# Redesigning a minibinder against a YtkA-like protein

The target was a YtkA-like domain-containing protein from Micromonosporaceae: MHRVRPYYWGAIYLMDTACQETFDIGFDGDGPVHATASHAAIMVTHAGTVDEDEADVTLLVRVAPARVAGMPHEVAFDVPSGLLHVGDADGSDDIPLDPPGRWLLQIAVDNPREARHVEIVASPLRPAAPTM

The starting design was a 91-residue minibinder: SNYDIKVQTLDPKKPLPEDLVRQVKEKVKEMLESGDLDNVVVKRVKDDEGTPLIIKVKVMKDLPNQALIFGQIFDKDGKLLYRLAITVIIN

The predicted pose of the binder on its target:
């Protein structure tokens, strides 16, 4: 998935599309990523504080069979519906993560305070069980 | 209906004053009761010295019994003072 757009609220939010867990993200750290097992926020350039031509954020999301090297932020994440909601108040995408269950989200940003490029690599934490 | 509203700043080194927290909760309640959940809602609040400020709020995600809301507080000159994540439990 590849998306280029502004984020007027300064964050990209992630959750399972059908998540009914209490919204419980704490924002008391300095990192670009704030997460629980059910909710995550990635801090990006706040479109309301920059010129229009500087407001775009590039978001890349890809699925990998296993953890990849060189990604600085890692989150164990619950995706029980198999759909990952990625977006903000102005719009979102649903990303299929098959099989449903626990996933590793590896996240890299270009600037931890004012990210304009965000990469997410999702890999399953358990391999798919063979049909028995 | 009762709302349990939690207000967090996205800037942990700049805590939201308690009186602003109370006012934010009130304005969020007004938005929820109005039923206009698809738009940016703009309201007025005041700092501790009575100086007028502007709050903008938008529902990011709603569920049958809860909502996640983004908020921004600006001074009269349009300077962004606070970025907010607001969670609501609907009882």
């Amino acid at each position: 998935m590849h998306r280029v757009r502004p984020y007027y609220w300064g964050a990209i939010y992630l959750m399972d599309t059908a998540c009914q867990e209490t919204f419980d993200i704490g924002f008391d750290g300095d990192g670009p990523v704030h997460a629980t097992a059910s909710h995550a926020a990635i801090m990006v350039t706040h479109a309301g504080t920059v010129d229009e031509d500087e407001a775009d954020v590039t978001l890349l999301v890809r699925v990998a069979p296993a953890r990849v090297a060189g990604m600085p932020h890692e989150v164990a994440f619950d995706v029980p519906s198999g759909l990952l909601h990625v977006g903000d108040a102005d719009g979102s995408d649903d990303i299929p993560l098959d099989p449903p269950g626990r996933w590793l989200l590896q996240i890299a940003v270009d600037n931890p305070r004012e990210a304009r490029h965000v990469e997410i690599v999702a890999s399953p934490l358990r391999p798919a069980a063979p049909t028995m | 209906s009762n709302y349990d509203i939690k207000v967090q700043t996205l800037d942990p080194k700049k805590p939201l004053p308690e009186d602003l927290v109370r006012q934010v909760k009130e304005k969020v309640k007004e938005m929820l009761e109005s039923g206009d959940l698809d738009n940016v809602v703009v309201k007025r609040v005041k700092d501790d010295e009575g100086t007028p400020l502007i709050i903008k709020v938008k529902v990011m995600k709603d569920l049958p019994n809860q909502a996640l809301i983004f908020g921004q507080i600006f001074d009269k000159d349009g300077k962004l003072l606070y970025r907010l994540a607001i969670t609501v439990i609907i009882n």

The site consisted mostly of target loops and strands, with aromatic Trp9, Tyr13, Phe23 and Phe27 alongside polar His46 and Asp88. The binder met it mainly with side chains from its own strands. All structures and changes in binding were computed, with none measured in an experiment. Each variant was made from the running best and compared with it.

1. P12H, K58Y, K61H and A67V together made predicted affinity fall sharply. In the starting binder, loop residue Pro12 touched target Asp28, Lys58 lay against target Trp9 and Ala89, Lys61 met target Met15 and Phe23, and Ala67 grazed that same phenylalanine. The variant could not be placed reliably on the target, and no single substitution could be blamed.

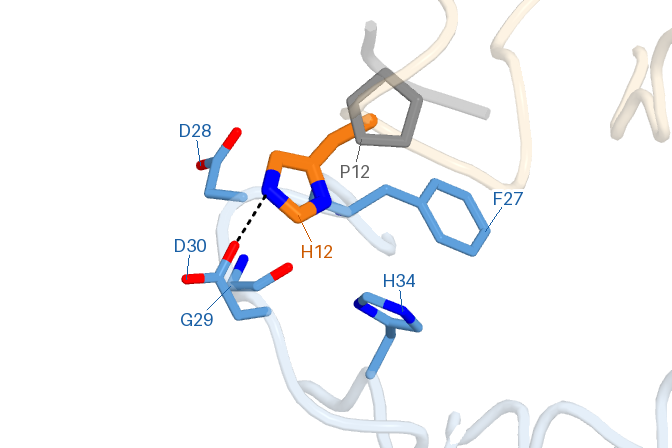
P12H is shown near target Phe27 and Asp28, with the old side chain gray, the new one orange and target residues blue. Only one of the repeated predictions is pictured each time, with dashes for its possible hydrogen bonds; the text counts only contacts that most of the models share.

2. F70Y, in the binder's fourth strand, greatly underperformed in silico. Phe70 had rested against target Trp9 and Asp88, but the tyrosine gave no dependable model. Its added hydroxyl may have lacked room or been costly to bury.

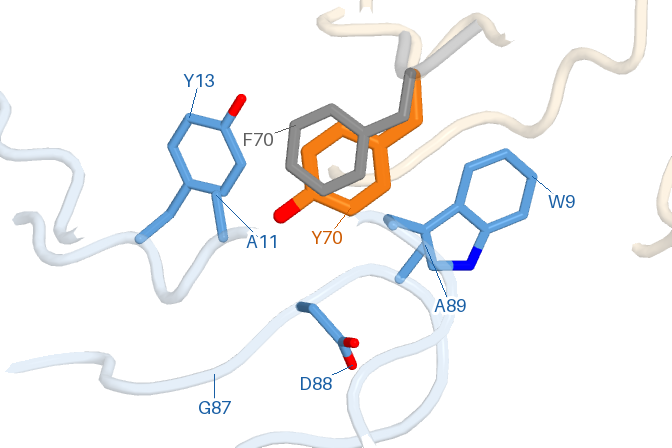
F70Y is shown among target Trp9, Tyr13 and Asp88.

3. V21A left predicted affinity about the same. This position in the binder's first helix made no lasting target contact with either side chain, and the starting design remained the running best.

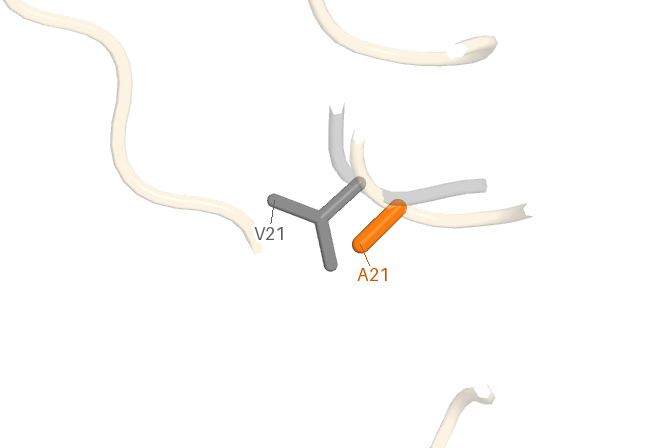
V21A is shown with no target residue near enough to draw.

4. M60L, in the third strand, was inferior by the score. Met60 had fitted against target Tyr13, Asp88 and Ala89, whereas the variant's placement was uncertain. Leucine is also hydrophobic, but its shorter, branched shape may have been unable to span that surface.

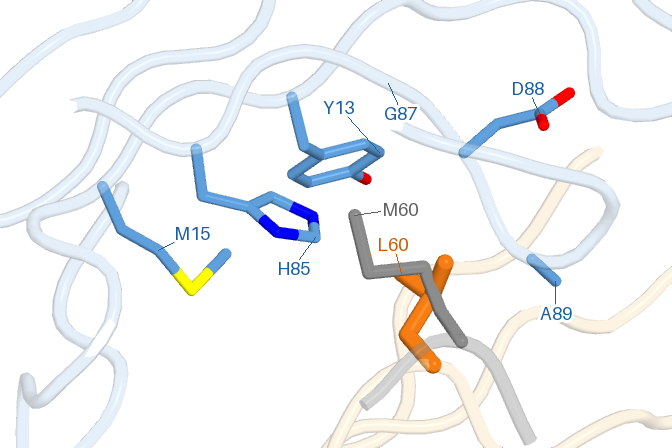
M60L is shown beside target Tyr13, Asp88 and Ala89.

5. With Q72A, in the fourth strand, predicted affinity rose, giving a new running best. Gln72 had touched target Trp9 and hydrogen-bonded to the target's His46 and Tyr8 backbone, while alanine only brushed Trp9 and His46. Those bonds may not have repaid the cost of immobilizing glutamine and stripping away its water.

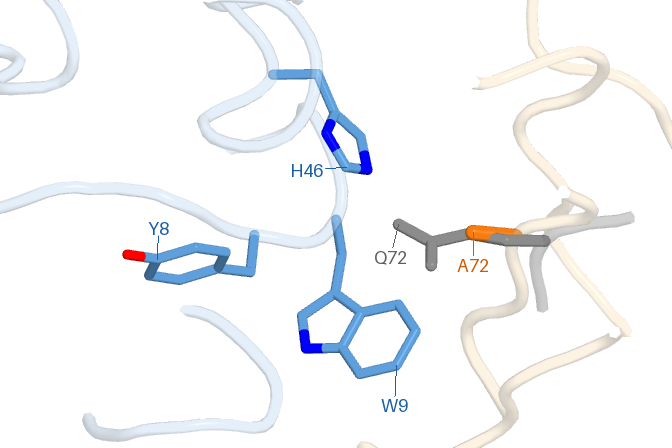
Q72A is shown with target Tyr8, Trp9 and His46.

6. M60F roughly matched the running best in silico and was not kept. Phenylalanine retained methionine's partners and also reached target His85 and Gly87. Elsewhere, binder Phe70 gained target Asp88, and binder Leu63 lost target Phe23. The ring perhaps supplied the reach that leucine lacked.

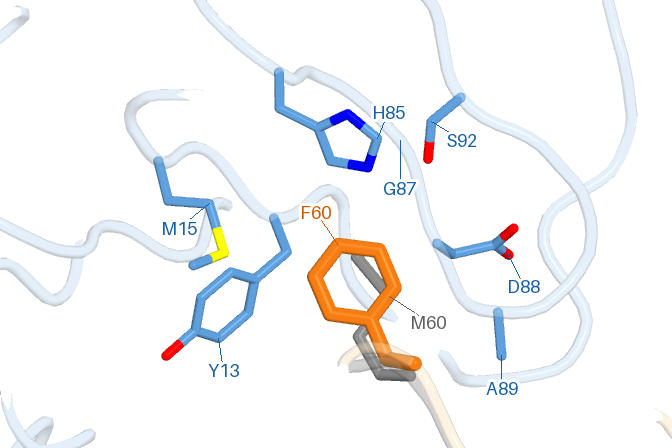
M60F is shown near target Tyr13, His85, Gly87 and Asp88.

7. Q8L, Q66I, F70V and T87S were jointly superior by the score, and all were carried forward. In the first strand, Leu8 gave up hydrogen bonds to the target backbone at Ile25 and Phe27 and nestled against target Phe23 and Phe27, natural partners for leucine. Ile66 traded backbone bonds at target Glu21 and Phe23 for contact with target Gln20. Val70 still touched target Trp9 and Tyr13 with less bulk, and Ser87, in the fifth strand, added a hydrogen bond to the target's Phe23 backbone. This variant alone could not apportion the credit.

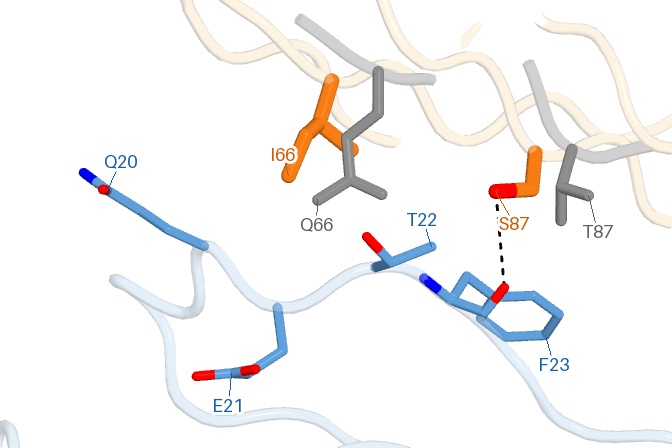
Q66I and T87S are shown along target Gln20, Glu21, Thr22 and Phe23.

8. A72D outperformed the running best in silico and replaced it. Alanine had leaned on target Trp9, and aspartate kept that contact while touching and hydrogen-bonding to target His46. A short carboxylate plausibly suited the histidine, a good hydrogen-bond donor. Binder Lys6 and Met60 also gained contacts with target Phe23.

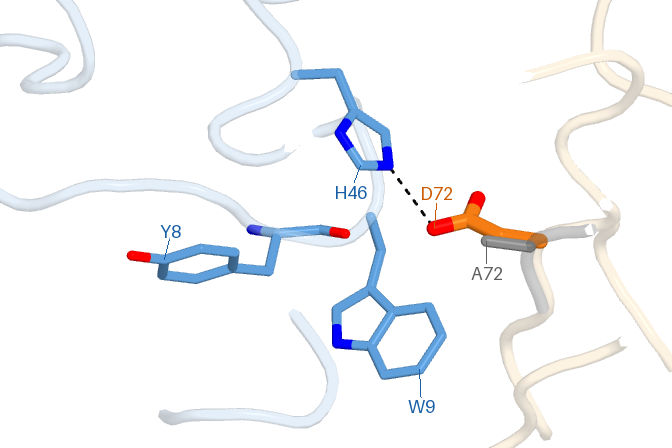
A72D is shown beside target Tyr8, Trp9 and His46.

9. V57M, in the third strand, was about level by the score, so valine stayed. Both side chains merely skimmed target Trp9. Binder Lys61 lost target His85, and binder Arg83 lost its bond to the target's Gly10 backbone, at no evident cost.

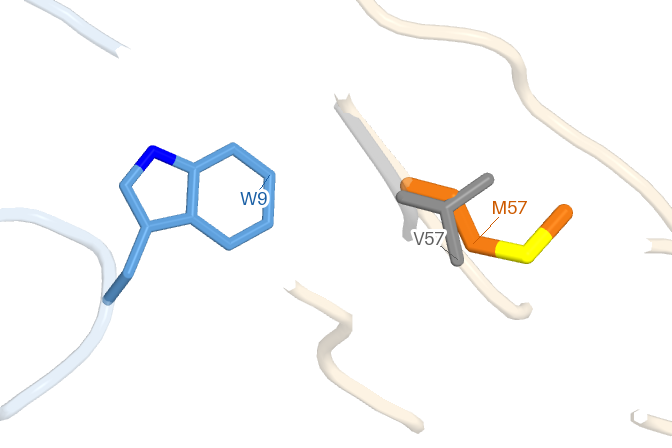
V57M is shown next to target Trp9.

10. A85G, in the fifth strand, lowered predicted affinity. Alanine's methyl group had pressed against target Phe23, which glycine scarcely reached, and binder Leu8 lost contact with target Phe27. Glycine probably left a gap and may also have loosened the strand.

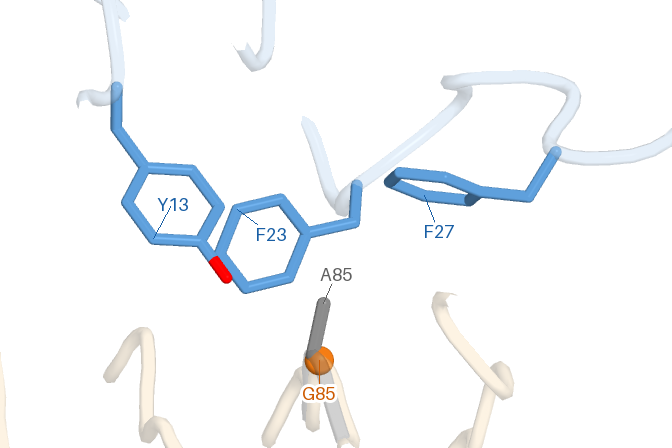
A85G is shown with target Tyr13, Phe23 and Phe27.

11. V70F, a return to the original residue, underperformed in silico. The ring kept target Trp9 and Tyr13 and added target Phe23 and Asp88, but binder Leu8, Lys56 and Lys61 lost target Phe27, Trp9 and His85, respectively. Extra bulk seemed to disturb the wider fit. This reversal isolated a benefit from valine.

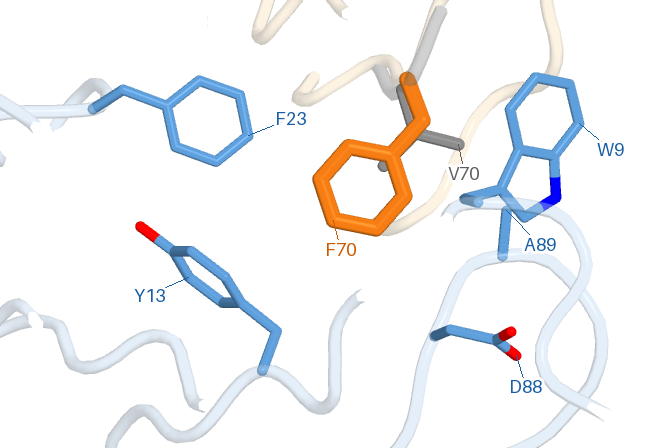
V70F is shown among target Trp9, Tyr13, Phe23 and Asp88.

12. K6R, V70K, G71N and I89Y in combination were far inferior by the score. Binder Lys6 had bonded to the target's Phe23 backbone, Val70 and, marginally, Gly71 had met target Trp9, and Ile89 had touched target Thr22. No trustworthy complex emerged. Burying a lysine among aromatic rings was one possible cause, but the substitutions were not separated.

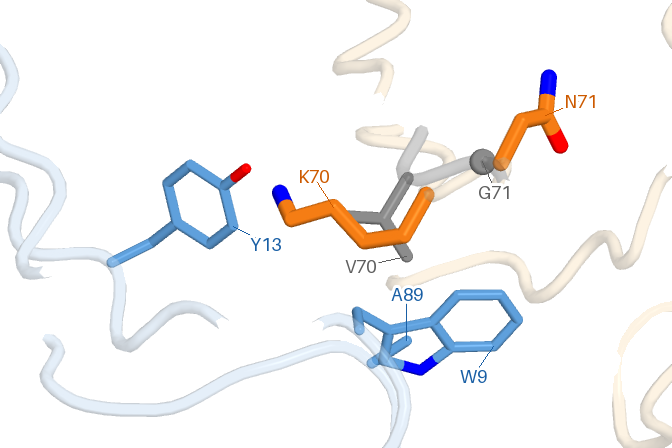
V70K and G71N are shown near target Trp9, Tyr13 and Ala89.

13. When D72Q restored the starting glutamine, predicted affinity fell. Glutamine preserved the contacts with target Trp9 and His46 and regained the bond to the target's Tyr8 backbone, yet binder Leu80 and Arg83 lost target Thr49 and His46, respectively. The longer side chain may have displaced its neighbors, and the lost charge may also have mattered.

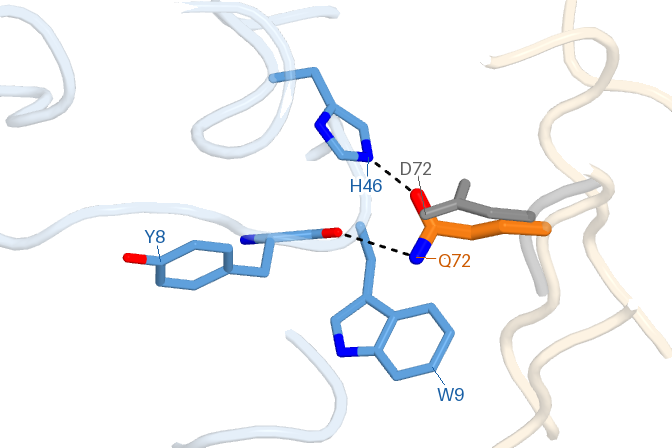
D72Q is shown with target Tyr8, Trp9 and His46.

14. L63V, in the third strand, made little difference to predicted affinity and was set aside. Leucine had grazed target Cys19 and Gln20, while valine sat more firmly against the latter. Binder Lys6 switched from the target's Phe23 backbone to a salt bridge with target Asp24, and binder Pro12 and Met60 lost some packing. Gains and losses apparently balanced.

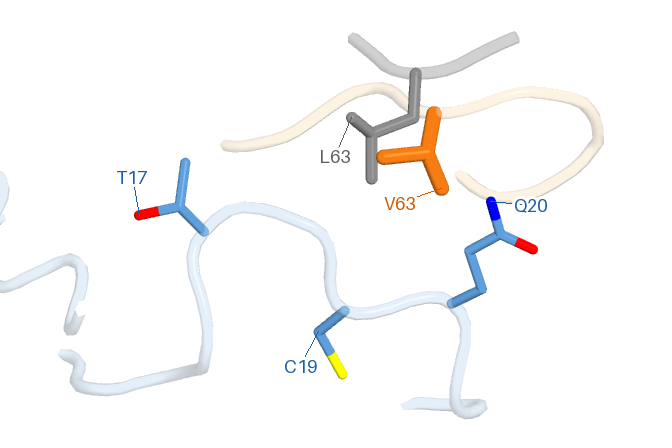
L63V is shown beside target Thr17, Cys19 and Gln20.

15. V70Y underperformed in silico by a wide margin. Like valine, tyrosine met target Trp9 and Tyr13, and it extended to target Asp88 and Ala89. The contacts alone did not explain the drop, although crowding and a poorly accommodated hydroxyl would fit the earlier results here.

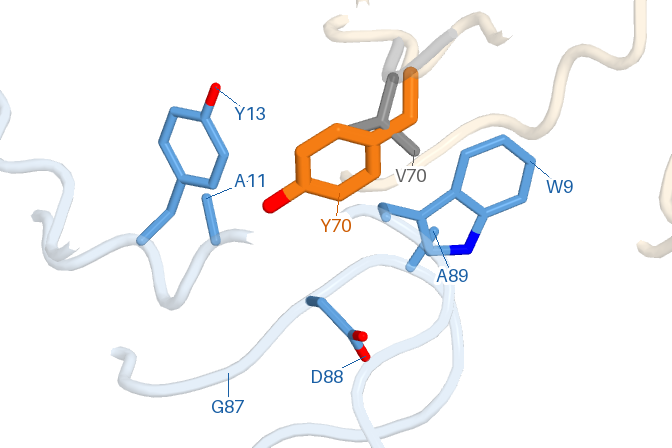
V70Y is shown among target Trp9, Tyr13, Asp88 and Ala89.

16. I66R, in the fourth strand, was comparable by the score, and isoleucine was retained. Ile66 had lain against target Gln20 and Glu21, while arginine touched the former and hydrogen-bonded to the backbone of both. Contacts elsewhere shifted as they had with L63V. This target loop appeared to accept either hydrophobic or polar partners.

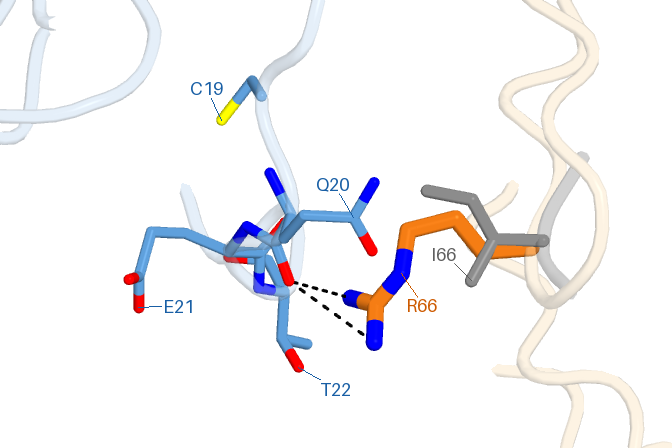
I66R is shown along target Cys19, Gln20, Glu21 and Thr22.

17. With D72R, predicted affinity fell steeply. Aspartate had engaged target Trp9 and His46, but the arginine variant could not be positioned with confidence. A long, positive side chain probably fitted poorly where short ones had done best.

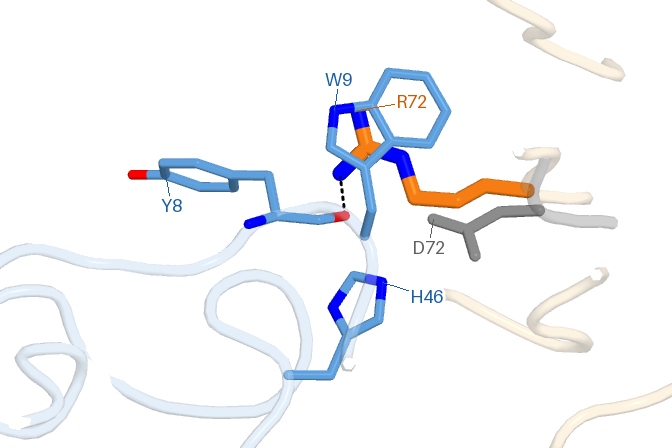
D72R is shown near target Tyr8, Trp9 and His46.

The overall best was variant 8, which carried Q8L, Q66I, F70V, Q72D and T87S relative to the start. It far outperformed the starting design in silico, and its interface was predicted with confidence.

Its sequence was: SNYDIKVLTLDPKKPLPEDLVRQVKEKVKEMLESGDLDNVVVKRVKDDEGTPLIIKVKVMKDLPNIALIVGDIFDKDGKLLYRLAISVIIN

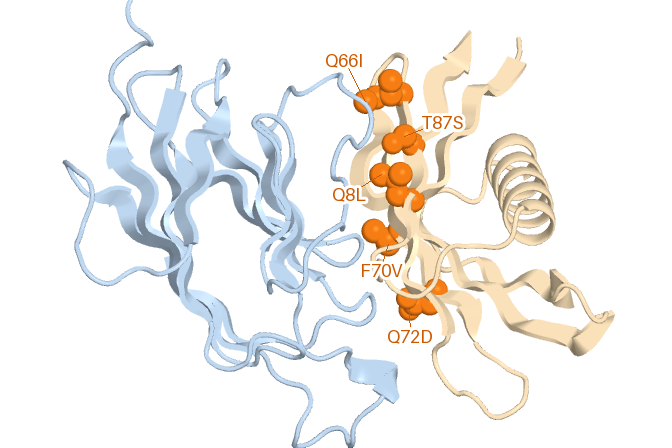
The final complex is shown with the target pale blue, the binder pale orange and side chains that differ from the start as orange spheres.

Against this target, the predictions favored compact side chains near its Trp9: valine at binder position 70, also touching target Tyr13, and aspartate at 72, hydrogen-bonded to target His46. They favored methionine or phenylalanine at binder position 60, across target Tyr13, Asp88 and Ala89, and alanine over glycine at 85, against target Phe23. Binder Leu8 and Ser87 also engaged that phenylalanine, though neither was tested alone, while positions 21, 57, 63 and 66 tolerated the alternatives tried. The choices to avoid were aromatic rings at 70, especially tyrosine, long side chains at 72, especially arginine, leucine at 60 and glycine at 85.